Researcher: The target is a RelE/StbE family mRNA interferase toxin from a Hyphomicrobiales type II toxin-antitoxin system.

Target sequence: MPTRTRTAVYPCATSGKSSALNISFTADALADLENIHGFISEHDRQSAQNTIARILQSIAMLEQFPLIGRPGRVRSTRELTIPGLPYFAVYRIASETEVDVIGVLHTRMIYPRQDH

Starting antibody Fv, with heavy (HC) and light (LC) chains each numbered sequentially: VH: DVQLQESGPSLVKPSQTLSLTCSVTGDSVSKRGSSWIRKFPGNRLEYMGYVDSDGDAYYNPSLKSRISITRDTSKNQYYLDLNSVTTEDTATYYCANRGVAYWGQGTLVTVSA VL: DIVLTQSPATLSVTPGNSVSLSCRASQSVLDFLHWYQQKSHESPRLLIKAAMMLLSGIPSRFSGSGSGTDFTLSINSVETEDFGMYFCQQSYSELMTFGGGTKLEIK

Modeller: All structures and effects here are computed predictions, with no lab measurement behind them.

Researcher: LC L30 rests against target E34. Which way does binding move with LC L30R?

Modeller: Sharply downward, in the prediction. No reliable complex emerges, so contacts cannot explain it. A long, charged side chain may fit poorly here despite the nearby glutamate.

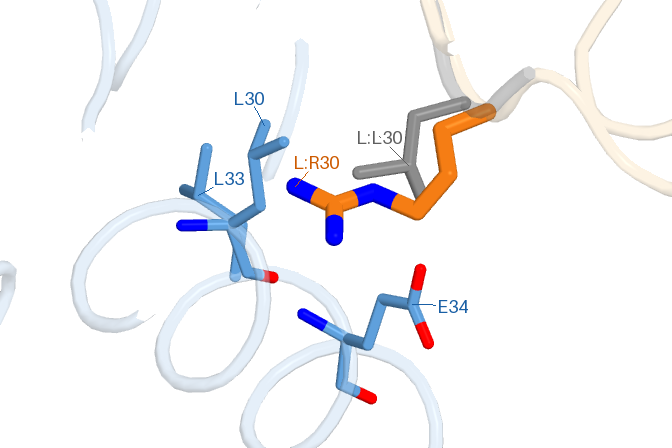
LC L30R overlaid on the parent pose near target L30, L33 and E34, with the old side chain gray, the new one orange and target residues blue. Each close-up shows one of several predicted models, with close polar atoms joined by dashes; the text goes by what most predictions agree on, which may be fewer bonds.

Researcher: LC F32 nestles among target A8, Y10, F25 and L30. What is the consequence of LC F32Y?

Modeller: Greatly reduced predicted binding, with no dependable pose. This largely nonpolar pocket probably cannot accommodate the added hydroxyl.

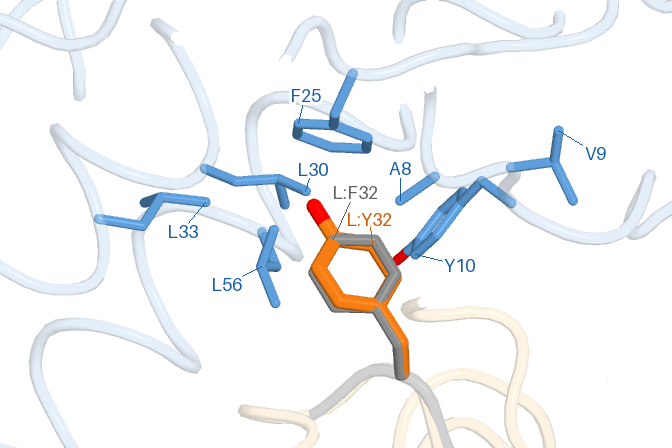
LC F32Y overlaid on the parent pose among target A8, Y10, F25 and L30.

Researcher: Framework residue LC K49 touches target P11, hydrogen-bonds to its backbone and forms a salt bridge with target E63. What does LC K49Y do to binding?

Modeller: It is predicted to impair it severely. The pose is uncertain, but tyrosine lacks the charge to pair with E63, a likely cost.

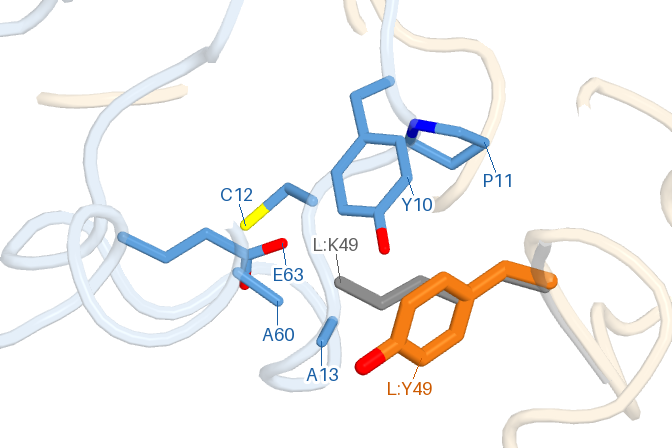
LC K49Y overlaid on the parent pose near target P11 and E63.

Researcher: One design combines HC S53K with LC L30F, H34F and E94T. In that order, the old residues graze target E98 and contact target E34, P11 and R6. Upgrade or downgrade?

Modeller: A large predicted downgrade. With four replacements and no trustworthy complex, none can be singled out.

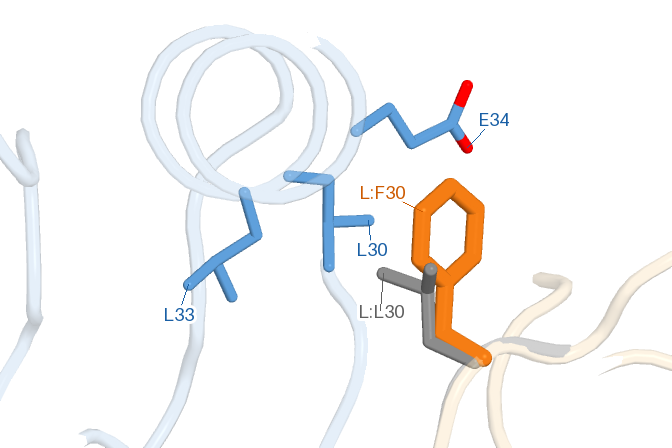
LC L30F overlaid on the parent pose beside target L30, L33 and E34.

Researcher: HC D56 and Y58 brush target R4, HC G99 skims target V9 and P11, and LC F32 fills its pocket. Does combining HC D56N, Y58N and G99S with LC F32Y help or hurt?

Modeller: It hurts predicted binding badly, leaving the pose unresolved. LC F32Y is damaging alone and could account for this, so the others remain hard to judge.

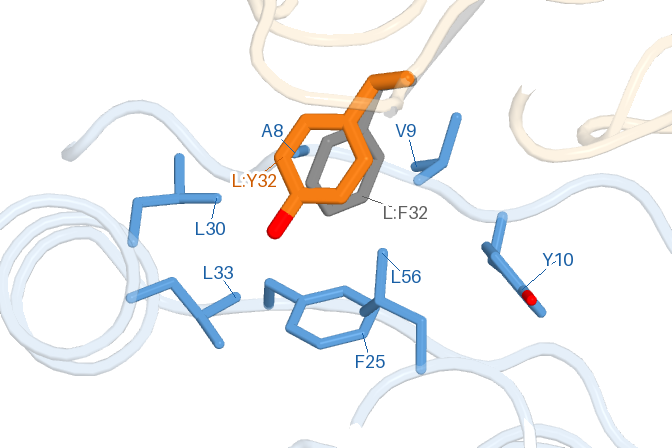
LC F32Y overlaid on the parent pose near target Y10, F25, L33 and L56.

Researcher: Consider HC K31R, Y58T, G99E and A101G. HC K31 forms a salt bridge with target E96 and a backbone hydrogen bond to target T97. HC A101 lies against target P11 and C12, while HC Y58 and G99 have those glancing contacts. Which way does binding go?

Modeller: Upward, by prediction, and this becomes the parent sequence. HC R31 keeps both polar links, T58 has no lasting contact, and G101 only grazes target P11. HC E99, in CDR-H3, reaches target V9, Y10 and N22, and both it and HC R32 gain hydrogen bonds to N22. Filling that space may outweigh repulsion from nearby target E98, though no replacement is isolated.

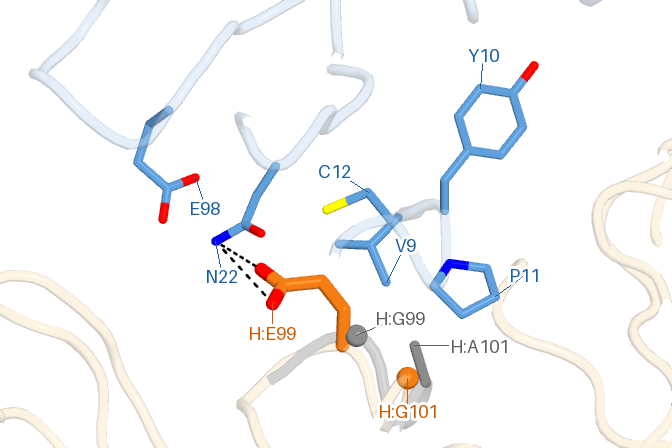
HC G99E and A101G beside target V9, Y10, P11, C12, N22 and E98.

Researcher: HC R32 hydrogen-bonds to target S18, A20 and N22, and HC G101 grazes target P11. LC D31 meets target L56, while LC L55 now has no stable contact. What follows from HC R32G and G101Y with LC D31K and L55N?

Modeller: Much weaker predicted binding, without a credible pose. Losing the arginine's hydrogen bonds is one plausible cause, but any of the four could contribute.

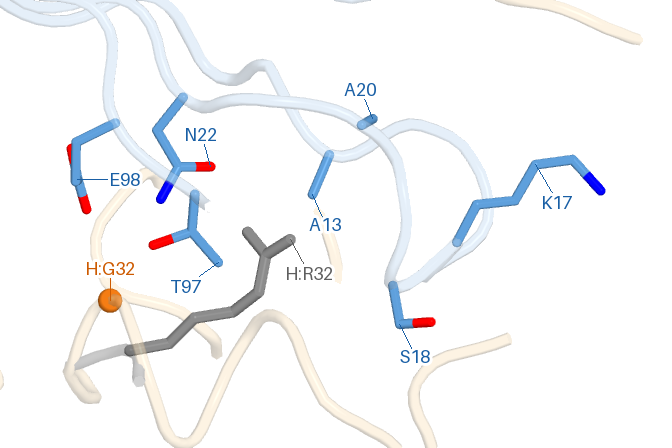
HC R32G overlaid on the parent pose near target S18, A20, N22 and T97.

Researcher: LC D31G alone removes the CDR-L1 aspartate lying against target L56. Its effect on binding?

Modeller: It improves it in the model, and joins the parent sequence. Glycine only skims target I52 and L56, but LC L30 gains target H37, LC F32 gains target L33, and LC A50 shifts from target Y10 to L56. Removing a charge from a nonpolar surface probably lets the neighbours settle closer.

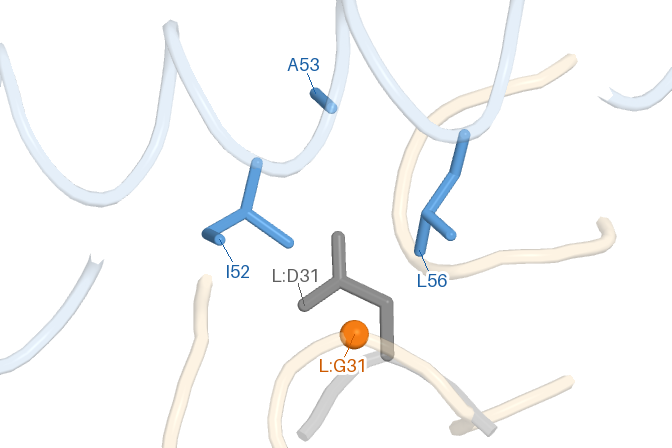
LC D31G beside target I52, A53 and L56.

Researcher: HC N97, in CDR-H3, lightly touches target C12. Is HC N97R an upgrade or a downgrade?

Modeller: Neither; a predicted sideways move, which is not kept. Arginine finds no steady partner, and LC K49 loses its packing against target P11. This HC position seems to contribute little.

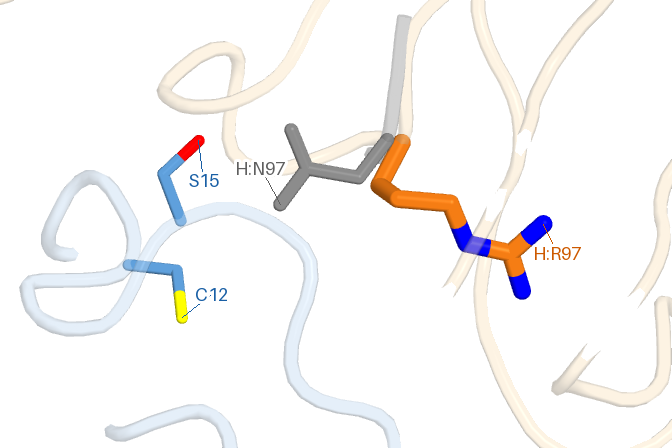
HC N97R near target C12 and S15.

Researcher: LC L30 now contacts target L33, E34 and H37. Does LC L30F alone help or hurt?

Modeller: It hurts modelled binding greatly. Phenylalanine retains only E34, and LC M52 loses target Q49. The rigid ring probably fits this helix face poorly.

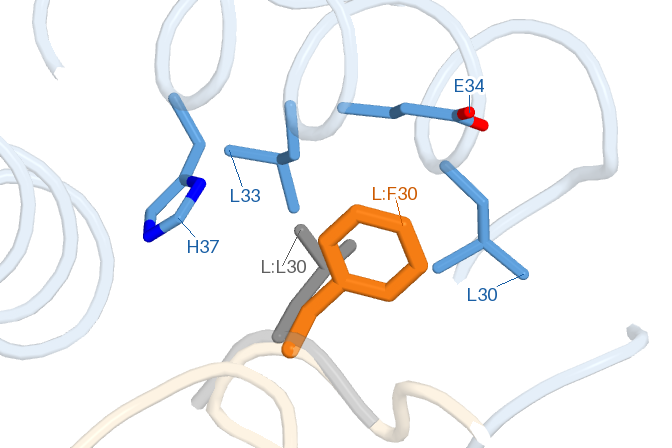
LC L30F beside target L33, E34 and H37.

Researcher: HC R32, in CDR-H1, bonds to target N22 and the backbone of target S18 and A20, and leans on target T97. Where does HC R32Y send binding?

Modeller: Downward: predicted binding deteriorates. Tyrosine keeps the T97 contact but none of those hydrogen bonds, suggesting that this target loop needs arginine's reach and multiple donors.

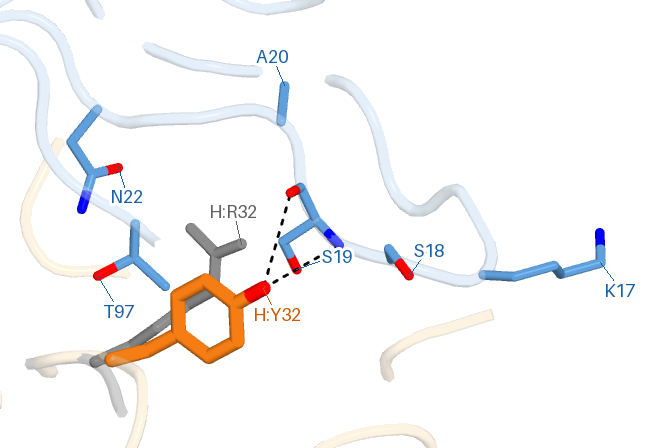
HC R32Y near target S18, A20, N22 and T97.

Researcher: LC S93, in CDR-L3, just reaches target T7. What is the consequence of LC S93N?

Modeller: Essentially unaltered predicted binding, so the parent sequence stays. A hydrogen bond to T7 appears, but it joins the two backbones, and the new side chain may add little.

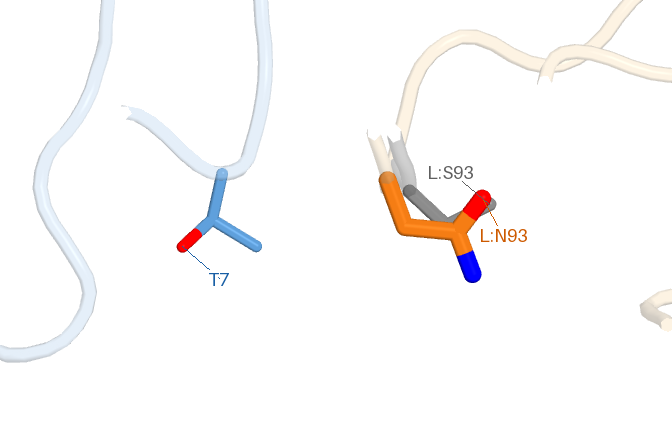
LC S93N beside target T7.

Researcher: LC L30I changes the leucine against target L33, E34 and H37. What does that do to binding?

Modeller: It is expected to improve it, and enters the parent sequence. Isoleucine keeps L33 and E34 and trades H37 for target I52. Its branching near the backbone may suit this nonpolar space better than leucine, phenylalanine or arginine.

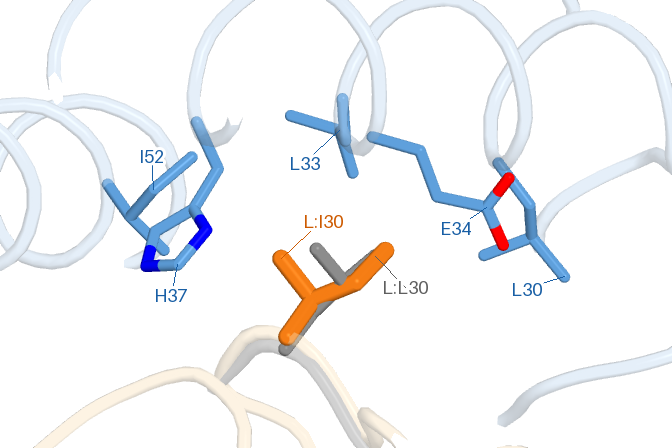
LC L30I among target L33, E34, H37 and I52.

Researcher: In this parent sequence, LC K49 touches target A13 and retains its bonds to target P11 and E63. Is LC K49Y an upgrade or a downgrade here?

Modeller: A predicted downgrade. Tyrosine lies against target Y10 and A60 but loses both polar links. HC R98 gains bonds to target S24 and E98, while HC R32 loses its bond to target S18 and LC M53 loses target L56 and A60. The gains apparently fail to cover the losses.

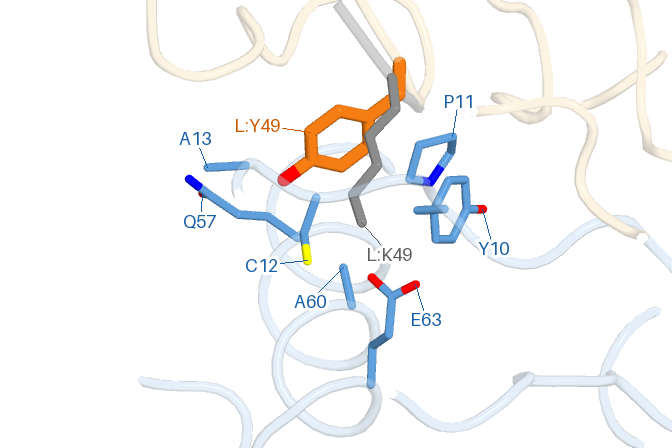
LC K49Y near target Y10, P11, A60 and E63.

Researcher: Take HC R31L with LC K49Y, M52W and S91Y. HC R31 bonds to target S18, E96 and T97, and LC K49 to target P11 and E63. LC M52 contacts target Q49 and A53, and LC S91 hydrogen-bonds to the target V9 backbone. Help or hurt?

Modeller: It hurts predicted binding severely. HC L31 keeps only its backbone bond to T97, and LC W52 only A53. Both new tyrosines press against target Y10 and P11, while the E96 and E63 salt bridges and V9 hydrogen bonds disappear. Trading polar links for bulk is the likely problem, though the blame cannot be divided.

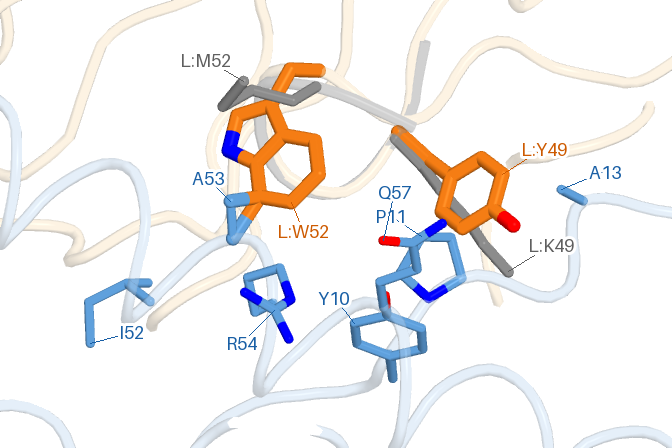
LC K49Y and M52W near target Y10, P11, A53 and Q57.

Researcher: Which design comes out best overall?

Modeller: The one carrying HC K31R, Y58T, G99E and A101G with LC L30I and D31G. Its interface is confidently modelled, and its predicted binding is far better than at the start.

Final sequence: VH: DVQLQESGPSLVKPSQTLSLTCSVTGDSVSRRGSSWIRKFPGNRLEYMGYVDSDGDATYNPSLKSRISITRDTSKNQYYLDLNSVTTEDTATYYCANREVGYWGQGTLVTVSA VL: DIVLTQSPATLSVTPGNSVSLSCRASQSVIGFLHWYQQKSHESPRLLIKAAMMLLSGIPSRFSGSGSGTDFTLSINSVETEDFGMYFCQQSYSELMTFGGGTKLEIK

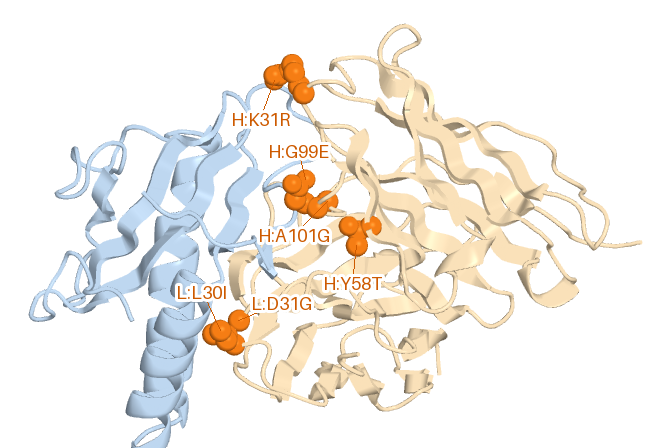
The final complex, with the target pale blue, the binder pale orange and side chains that differ from the start as orange spheres.

Researcher: What does this target want from a binder?

Modeller: Against the target's helices, the predictions favor a closely fitted, nonpolar CDR-L1: isoleucine at LC 30, glycine at LC 31 and phenylalanine at LC 32. Elsewhere they favor polar anchors: LC K49 for target P11 and E63, and HC R32 for target S18, A20 and N22. HC R31 at target E96, HC E99 at target N22 and the small LC S91 at target V9 also look useful, though their evidence comes only from combined replacements. The predictions argue against arginine or phenylalanine at LC 30, a hydroxyl on the LC 32 ring, and aromatic bulk in place of the charged anchors.